Student: A lone tyrosine is the only aromatic residue at this site on a tetratricopeptide repeat protein from Nonomuraea.

The target is: MRRHEQRAHAASELTLLGNTLYTQGDMLGAVIAYRRAARLAPPAMRAAVGLMLGLVLAELGDLRAAQRVLRRAARAEDQIIAGRARRTLTLITSDHLLSPPENLVRAPDIELLDRLARETTLADDRPEPGTPRNGRS

The starting antibody Fv is: VH: EVQLLESGGGLVRPGGSLRLSCAASEFTISNHNMVWVRQAPGKGLEWVSAIMALMGNAYYADSVKSRFTISRDNSKNTLYLQMNSLRAEDTAVYYCARTRGFSTRNLVLWGRGTLVTVSS VL: QSVLTQPPSVSAAPGQKVAVSCSGSSSNIGLNSVSWYQQLPGTAPKLLIYDNNKRPSGIPDRFSGSKSGTSATLGITGLQTGDEADYYCGTLEGSGPGLVFGGGTRLTVL

The two are predicted to dock like this:
Amino acid sequence: MRRHEQRAHAASELTLLGNTLYTQGDMLGAVIAYRRAARLAPPAMRAAVGLMLGLVLAELGDLRAAQRVLRRAARAEDQIIAGRARRTLTLITSDHLLSPPENLVRAPDIELLDRLARETTLADDRPEPGTPRNGRS
Amino acid sequence: EVQLLESGGGLVRPGGSLRLSCAASEFTISNHNMVWVRQAPGKGLEWVSAIMALMGNAYYADSVKSRFTISRDNSKNTLYLQMNSLRAEDTAVYYCARTRGFSTRNLVLWGRGTLVTVSS
Amino acid sequence: QSVLTQPPSVSAAPGQKVAVSCSGSSSNIGLNSVSWYQQLPGTAPKLLIYDNNKRPSGIPDRFSGSKSGTSATLGITGLQTGDEADYYCGTLEGSGPGLVFGGGTRLTVL
């Protein structure tokens, strides 16, 4: 198996492990799995994993680590991921959870992340010429 | 004032169902991690369930898993605990609580509690 | 039984001091900060100490907390009859959102 294919496969497995650990309530285990996944992931998957990592870090109470990771995700080419990262940053940097006008992170992102991980595993791990940076699936 | 008010407790037979409500005043419930804690008569505190603000995931104590469901209705600013297949050991005063910050470790605001009695 | 171990009762005279212990394990107190709750007779619990040793607004400084290893201690000085209550320690189990509590300590002020 080629090195890029091995890295993409490993990243997908670690992402699915992170999702499972998070839904089971092992949030530190999820963080560890997501950090490892992010190091191995293709760029589009890395952004999605980074968003999830930041959300779980915030729920653990590590708001400084959450902010660092979310600021990186906020620069993603995928505007859905970048937008969610920016909104989450607004929520966790505000002392003002008393001001609730935009609760934009409502549903678990686990299903989206799980879908992206499975789609990455099925794809060739070499970039195709002309593949849009924002359109990864 | 900022407060939580539980309701919906009462007497129910084993195997029955009951839904508890927790109405929040002067804050938006969906912006906070919310917790249910129970206290059997003459006993200590026992964590029951939590719902997380950021992603809405729900978590349960092993003793209530599959029988209880935590939820919230943002339009009514209300937290719920649906309790099914009730047992005598579920008899307790049930409190809802709001955490401090984004973890569940510090229960800063408590309701007054509502009594659930499961008895044949 | 409760996951965290507390003495069932403690007592001391007005003006004196008392310590309430809370013993856990490496997977709860060892990993996580400890909170203390005061429950006056017939009332809901109230957060007394959070993050091992911090007081919420309105809690006098005669209440203090500490943590060492897998154990925590609540200290109360200058005891008043109004301090008669049940005291519970609590913390997270592992890295999840689940809380575990002590069995409670009844403080009597004689």
């Amino acid at each position: 198996m080629r090195r890029h294919e091995q890295r993409a496969h490993a990243a997908s497995e670690l992402t699915l492990l992170g999702n499972t650990l998070y839904t089971q309530g092992d949030m530190l285990g999820a963080v560890i799995a997501y950090r490892r996944a992010a190091r191995l992931a293709p760029p589009a998957m890395r952004a999605a994993v980074g968003l999830m990592l930041g959300l779980v870090l915030a729920e653990l109470g590590d708001l400084r680590a959450a902010q660092r990771v979310l600021r990186r995700a906020a620069r993603a080419e995928d505007q859905i991921i970048a937008g969610r990262a920016r909104r989450t940053l607004t929520l966790i940097t505000s002392d003002h959870l008393l001001s609730p006008p935009e609760n934009l992170v409502r549903a678990p992102d686990i299903e989206l992340l799980d879908r992206l991980a499975r789609e990455t595993t099925l794809a060739d791990d070499r970039p195709e010429p002309g593949t849009p940076r924002n359109g990864r699936s | 004032e900022v407060q939580l008010l539980e309701s919906g407790g009462g007497l129910v037979r084993p195997g029955g169902s009951l839904r508890l409500s927790c109405a929040a005043s002067e804050f938006t419930i969906s912006n906070h991690n919310m917790v249910w804690v129970r206290q059997a008569p003459g006993k200590g505190l026992e964590w029951v369930s939590a719902i997380m603000a950021l992603m809405g995931n729900a978590y349960y104590a092993d003793s209530v898993k599959s029988r209880f469901t935590i939820s919230r209705d943002n339009s009514k600013n209300t937290l719920y605990l649906q309790m099914n297949s009730l047992r005598a050991e579920d008899t307790a005063v049930y409190y809802c609580a709001r955490t401090r910050g984004f973890s569940t470790r510090n229960l800063v605001l408590w309701g007054r509690g509502t009594l659930v009695t499961v008895s044949s | 039984q409760s996951v965290l171990t507390q003495p069932p009762s403690v007592s001391a005279a007005p003006g004196q001091k008392v310590a309430v212990s809370c013993s856990g394990s490496s997977s709860n107190i060892g990993l996580n900060s400890v909170s203390w709750y005061q429950q006056l007779p017939g009332t809901a619990p109230k957060l007394l100490i959070y993050d091992n040793n911090k007081r919420p607004s309105g809690i006098p400084d005669r209440f203090s907390g500490s943590k060492s290893g897998t154990s925590a201690t609540l200290g109360i000085t200058g005891l008043q009859t109004g301090d008669e209550a049940d005291y519970y320690c609590g913390t997270l189990e592992g890295s999840g959102p689940g809380l575990v509590f002590g069995g409670g300590t009844r403080l009597t002020v004689l």

How do they meet?

Tutor: Every structure and binding effect here is a prediction and may be mistaken. Numbering runs sequentially along each chain. Target Tyr22 touches heavy-chain Met55 and Asn57, and its backbone hydrogen-bonds to heavy-chain Tyr59. Other heavy-chain residues reach target Glu59, Ile92 and Leu97, while the light chain covers target Gly25 to Leu28.

Student: What does light-chain S95D do?

Tutor: It is predicted to destabilize the complex greatly. In CDR-L3, Ser95 hydrogen-bonds to target Asp26 and the backbone of Met27 and Leu28. The variant has no reliable pose, but repulsion from Asp26 is a plausible cause.

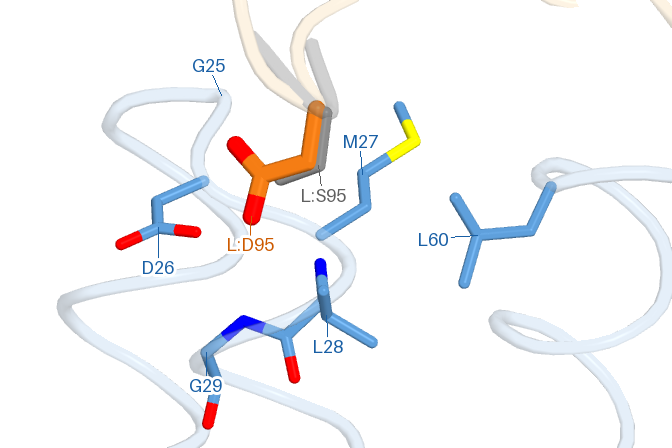
Light-chain S95D is shown near target Asp26, Met27 and Leu28, with the old side chain gray, the new one orange and the target blue. Here and below, any dashes link polar atoms that lie close in one sampled model; a bond that most other predictions lack is treated as absent in the text.

Student: And heavy-chain S30N+F102Y?

Tutor: That design ranks worse. Ser30 in CDR-H1 has no consistent contact, while Phe102 in CDR-H3 rests against target Ile92. The new pose is uncertain, and this pair alone cannot separate the swaps.

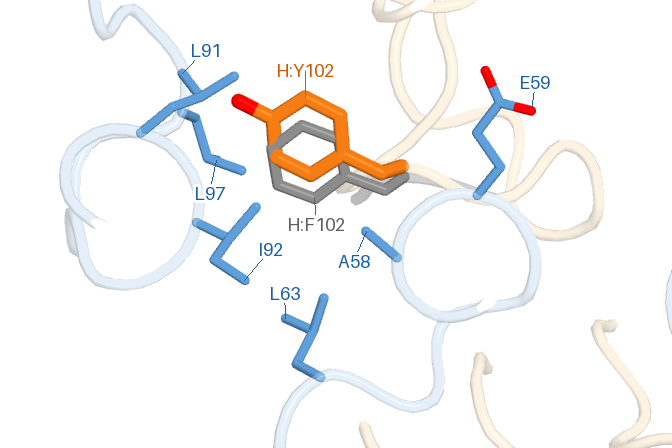
Heavy-chain F102Y appears with target Leu91, Ile92 and Leu97.

Student: What about heavy-chain N31Y?

Tutor: It ranks far worse. Asn31 in CDR-H1 hydrogen-bonds to the backbone of target Leu97. A bulky ring probably cannot reproduce that short polar contact, though its placement is unclear.

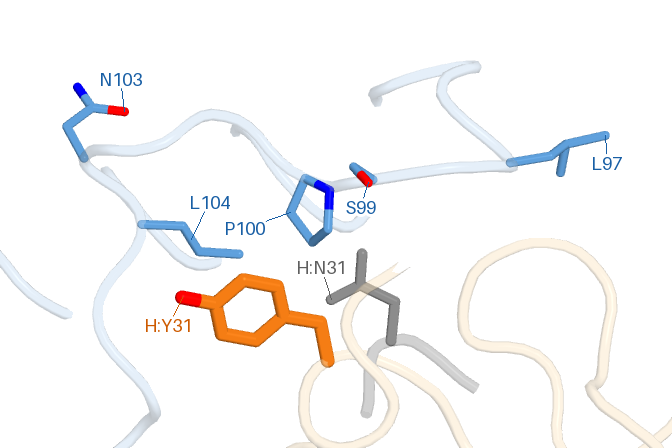
Heavy-chain N31Y is drawn beside target Leu97, Ser99 and Pro100.

Student: How does heavy-chain S30A+L54V fare?

Tutor: Strong destabilization is predicted. Leu54 in CDR-H2 lies against target Glu59, and the shorter valine may not reach it. With two swaps and no dependable pose, that remains a guess.

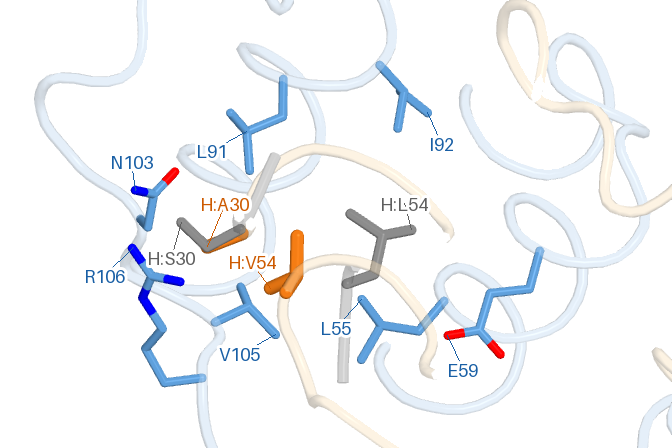
Heavy-chain S30A+L54V is shown with target Leu55, Glu59 and Arg106.

Student: And heavy-chain R100F?

Tutor: This swap is predicted to stabilize the complex, and it enters the baseline, the design that further swaps build on. Arg100 in CDR-H3 has no steady partner, whereas phenylalanine, in a shifted pose, lies against target Leu98, Ser99 and Pro100. The leucine and proline likely offer a good nonpolar surface for its ring.

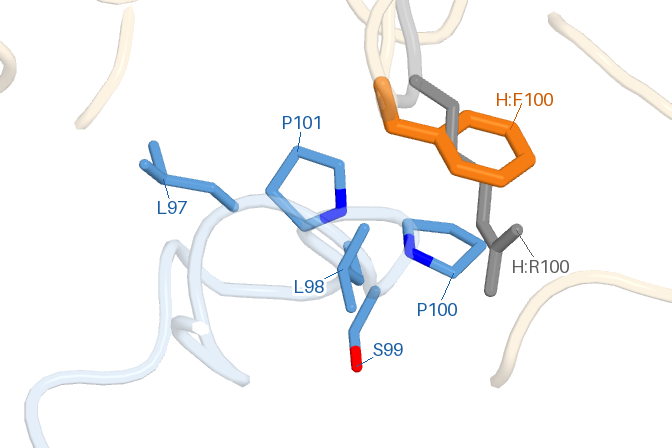
Heavy-chain R100F appears beside target Leu98, Ser99 and Pro100.

Student: What happens with heavy-chain Y59A+S103L?

Tutor: It ranks far worse than the baseline. Tyr59 in CDR-H2 bonds to the target's Tyr22 backbone and covers Gly25 and Met27, while Ser103 in CDR-H3 only grazes target Ala58 and Glu59. Losing the ring and its hydroxyl seems the likelier cause, but neither swap is isolated and the pose is unresolved.

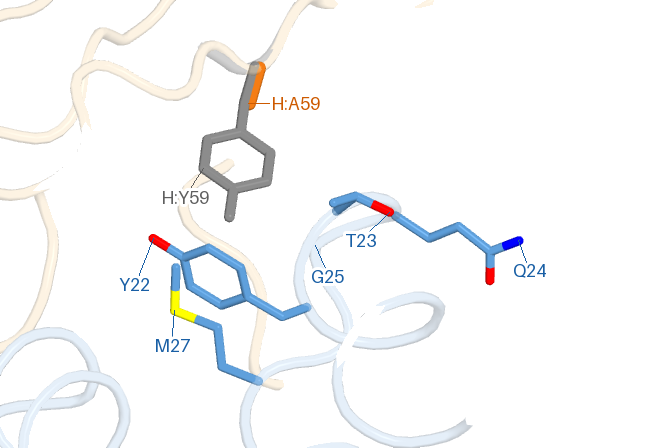
Heavy-chain Y59A is drawn with target Tyr22, Gly25 and Met27.

Student: And heavy-chain G101R?

Tutor: Destabilization is predicted. Gly101 in CDR-H3 brushes target Leu97 and Leu98, while arginine only brushes Leu63. The pose moves, and light-chain Ser95 loses both bonds to the target backbone, which suggests a long side chain is hard to accommodate.

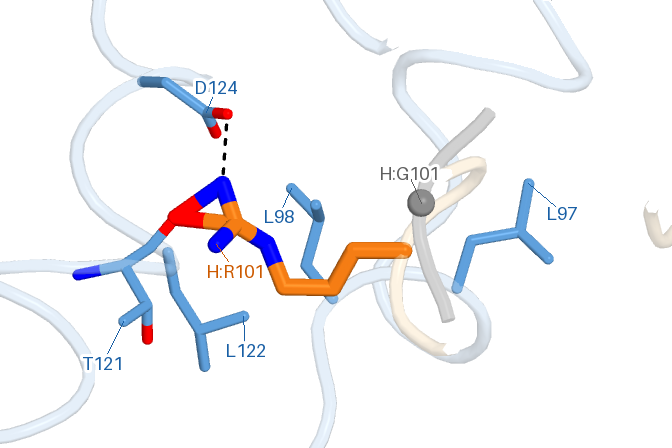
Heavy-chain G101R is shown near target Leu97 and Leu98.

Student: What does heavy-chain S103T change?

Tutor: The ranking is essentially unchanged, so the baseline stays. Threonine skims target Glu59, Leu60 and Gly61 as lightly as serine skims Ala58 and Glu59. Heavy-chain Asn31 gains contact with target Pro100, without evident benefit.

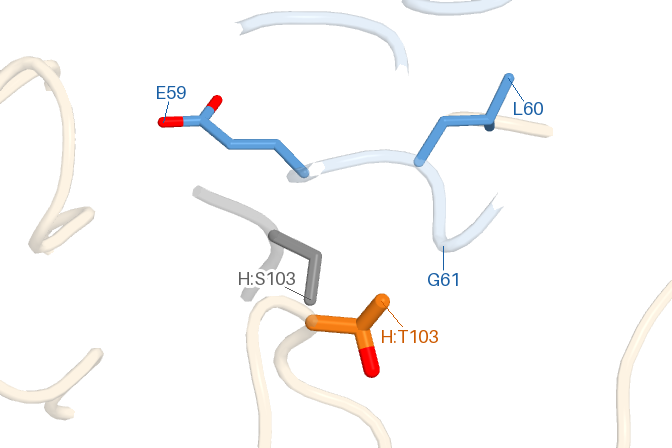
Heavy-chain S103T appears with target Glu59, Leu60 and Gly61.

Student: How about heavy-chain E26L+S30R?

Tutor: The pair ranks worse. Neither CDR-H1 position holds a steady contact before or after. The pose shifts, but the contacts do not explain the result.

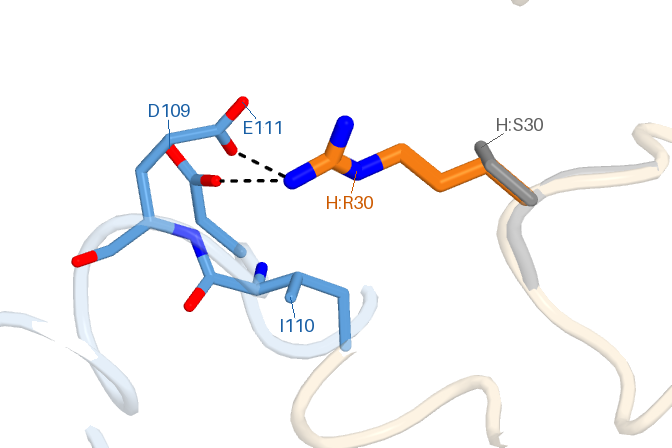
Heavy-chain S30R is drawn with target Asp109, Ile110 and Glu111.

Student: And heavy-chain F102Y alone?

Tutor: It is predicted to destabilize the complex. Phenylalanine touches target Leu91 and Ile92, while tyrosine, in a shifted pose, touches Ile92 and Leu98. These greasy residues probably offer its hydroxyl little.

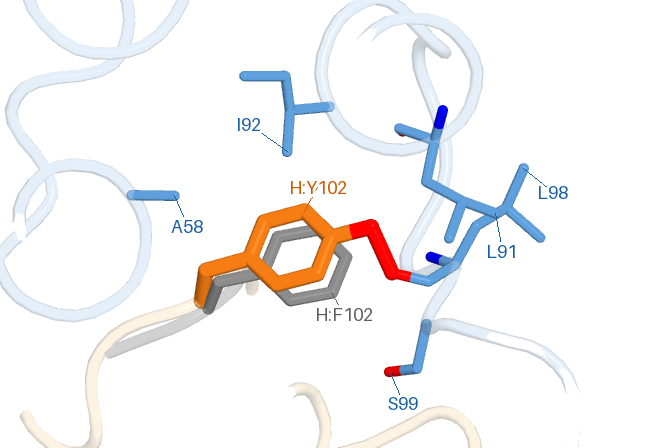
Heavy-chain F102Y is shown among target Leu91, Ile92 and Leu98.

Student: What comes of heavy-chain E26Y+M52H?

Tutor: This design ranks far worse. Heavy-chain Glu26 has no regular partner, but Met52 in CDR-H2 leans on target Glu59. That makes M52H the stronger suspect, although there is no trustworthy pose to confirm it.

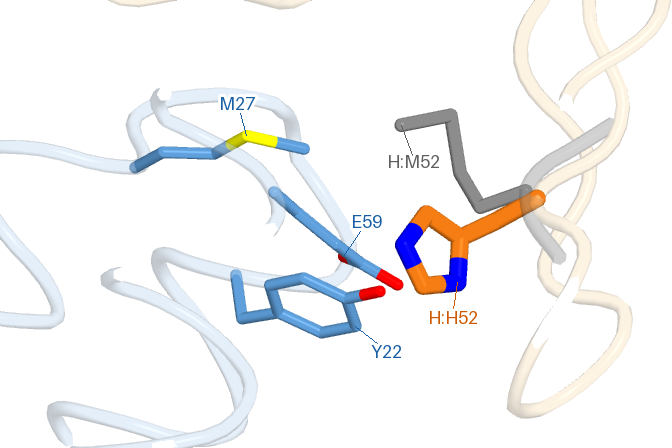
Heavy-chain M52H appears near target Tyr22, Met27 and Glu59.

Student: And heavy-chain M52F+M55R?

Tutor: A large loss of stability is predicted. Heavy-chain Met52 meets target Glu59, and its CDR-H2 neighbor Met55 nestles among target Tyr22, Met52, Leu55 and Val56. A rigid ring at the first position or a charge at the second could fit poorly, but neither can be placed confidently.

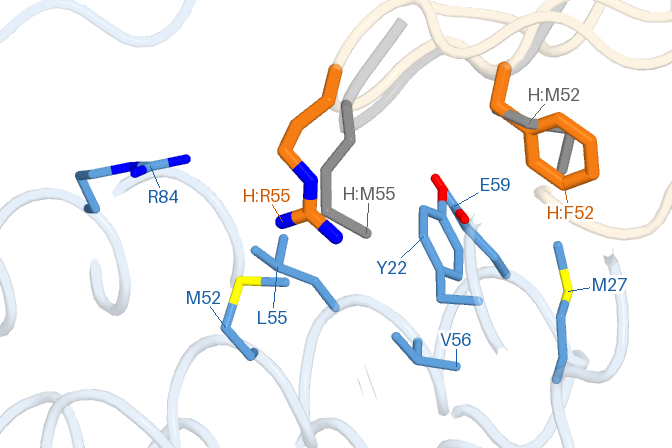
Heavy-chain M52F+M55R is drawn with target Tyr22, Leu55, Val56 and Glu59.

Student: What about heavy-chain M55H?

Tutor: It ranks far worse. No reliable pose emerges, but a polar ring may be a poor match for the largely hydrophobic patch that methionine occupies.

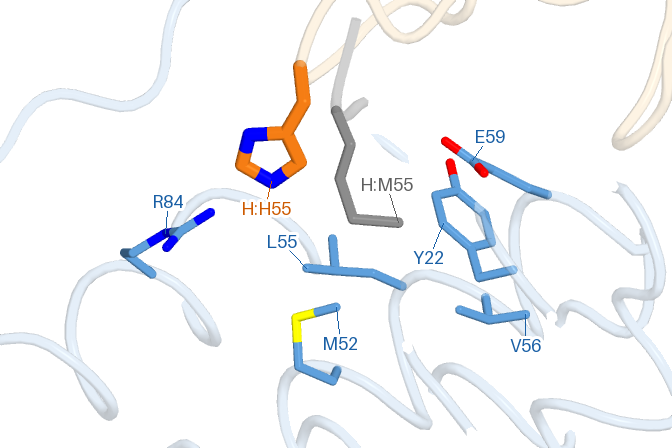
Heavy-chain M55H is shown beside target Tyr22, Met52, Leu55 and Val56.

Student: And heavy-chain M55A + light-chain S95N?

Tutor: Together they rank better, and both join the baseline. Ala55 keeps only target Tyr22, while Asn95 touches target Leu28 without serine's hydrogen bonds. As the pose shifts, heavy-chain Leu54 moves from target Leu55 and Glu59 to Leu91 and Ile92, and heavy-chain Asn31 gains contact with target Leu97. That repacking may outweigh the losses, but neither swap can take sole credit.

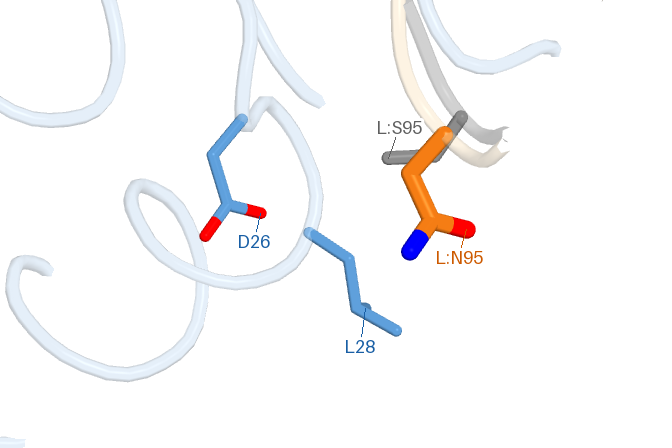
Light-chain S95N appears with target Asp26 and Leu28.

Student: How does heavy-chain F102W + light-chain P97I do?

Tutor: It is predicted to destabilize the complex sharply. Tryptophan keeps target Leu91 and Ile92 but loses Phe102's contacts with Leu97 and Leu98. In CDR-L3, isoleucine keeps target Met27 but loses Gly25. Heavy-chain Val108 also leaves target Pro100, so added bulk at either position may displace the binder.

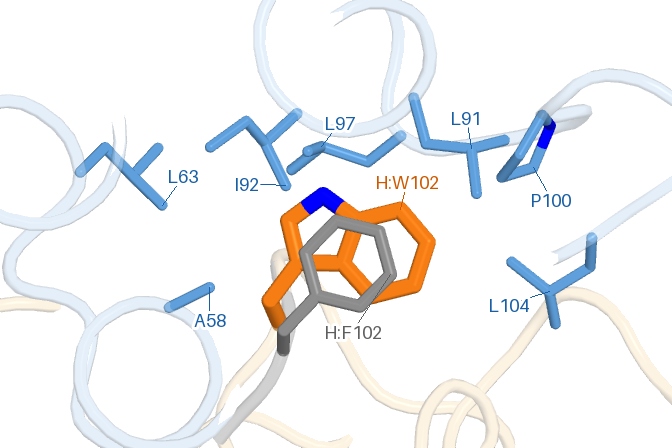
Heavy-chain F102W is drawn among target Leu91, Ile92 and Leu97.

Student: And heavy-chain M52H by itself?

Tutor: It ranks far worse, so this swap needs no partner to do harm. Flexible methionine may follow the side of target Glu59 in a way histidine cannot, though the new pose is uncertain.

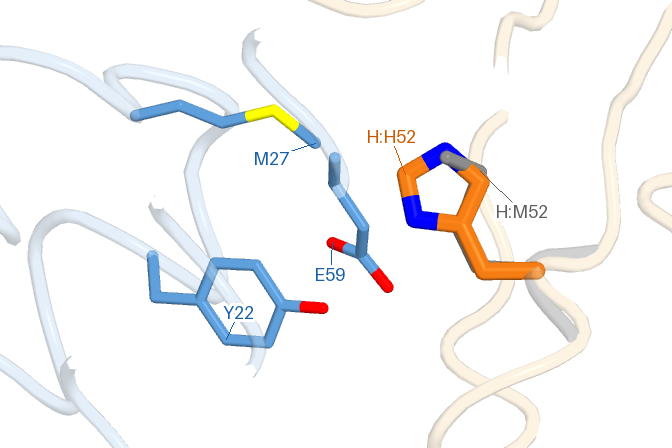
Heavy-chain M52H is shown with target Tyr22, Met27 and Glu59.

Student: What does light-chain L92R do?

Tutor: It is predicted to stabilize the complex and is kept. Leu92 in CDR-L3 makes no lasting contact, whereas arginine hydrogen-bonds to the backbone of target Glu59, probably helped by its reach. The pose adjusts, adding bonds between the heavy-chain Ser30 backbone and target Arg87, and between light-chain Asn95 and the target Met27 backbone. Heavy-chain Ser103 gains target Leu60, while heavy-chain Asn31 and Asn57 let go of target Leu97 and Tyr22, respectively.

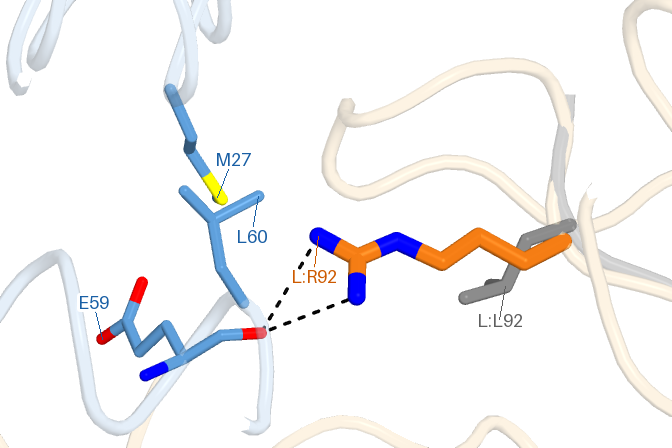
Light-chain L92R appears beside target Met27, Glu59 and Leu60.

Student: Which design is best overall?

Tutor: The one carrying heavy-chain M55A+R100F and light-chain L92R+S95N. It ranks far better than the start, and its interface is predicted with confidence.

Its sequence is: VH: EVQLLESGGGLVRPGGSLRLSCAASEFTISNHNMVWVRQAPGKGLEWVSAIMALAGNAYYADSVKSRFTISRDNSKNTLYLQMNSLRAEDTAVYYCARTFGFSTRNLVLWGRGTLVTVSS VL: QSVLTQPPSVSAAPGQKVAVSCSGSSSNIGLNSVSWYQQLPGTAPKLLIYDNNKRPSGIPDRFSGSKSGTSATLGITGLQTGDEADYYCGTREGNGPGLVFGGGTRLTVL

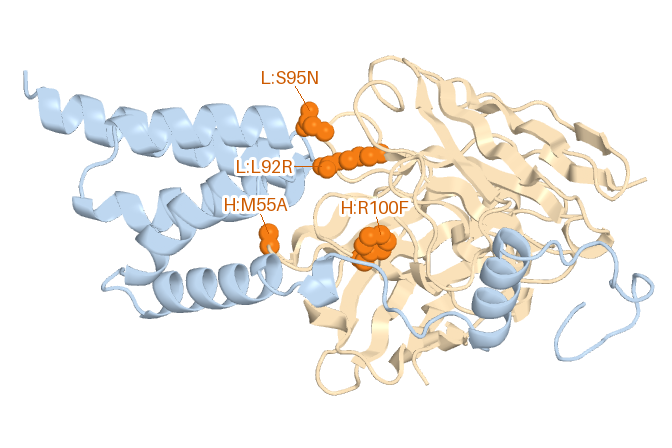
The whole final complex shows the target in pale blue and the binder in pale orange, with side chains that differ from the start as orange spheres.

Student: So what does this target want from a binder?

Tutor: The predictions favor nonpolar side chains along target Leu91 to Pro100, supplied by heavy-chain Leu54, Phe100 and Phe102. They also favor hydrogen bonds to the target backbone: heavy-chain Tyr59 to Tyr22, light-chain Arg92 to Glu59, and a neutral polar residue at light-chain 95 to Met27 and Leu28. In the heavy chain, they support methionine at 52 and glycine at 101, with alanine at 55 when paired with light-chain Asn95.

They argue against aspartate at light-chain 95 and, in the heavy chain, histidine at 52 or 55, tyrosine at 31 or 102, and arginine at 101. Both single swaps that rank better give a target contact to a position that has no steady one.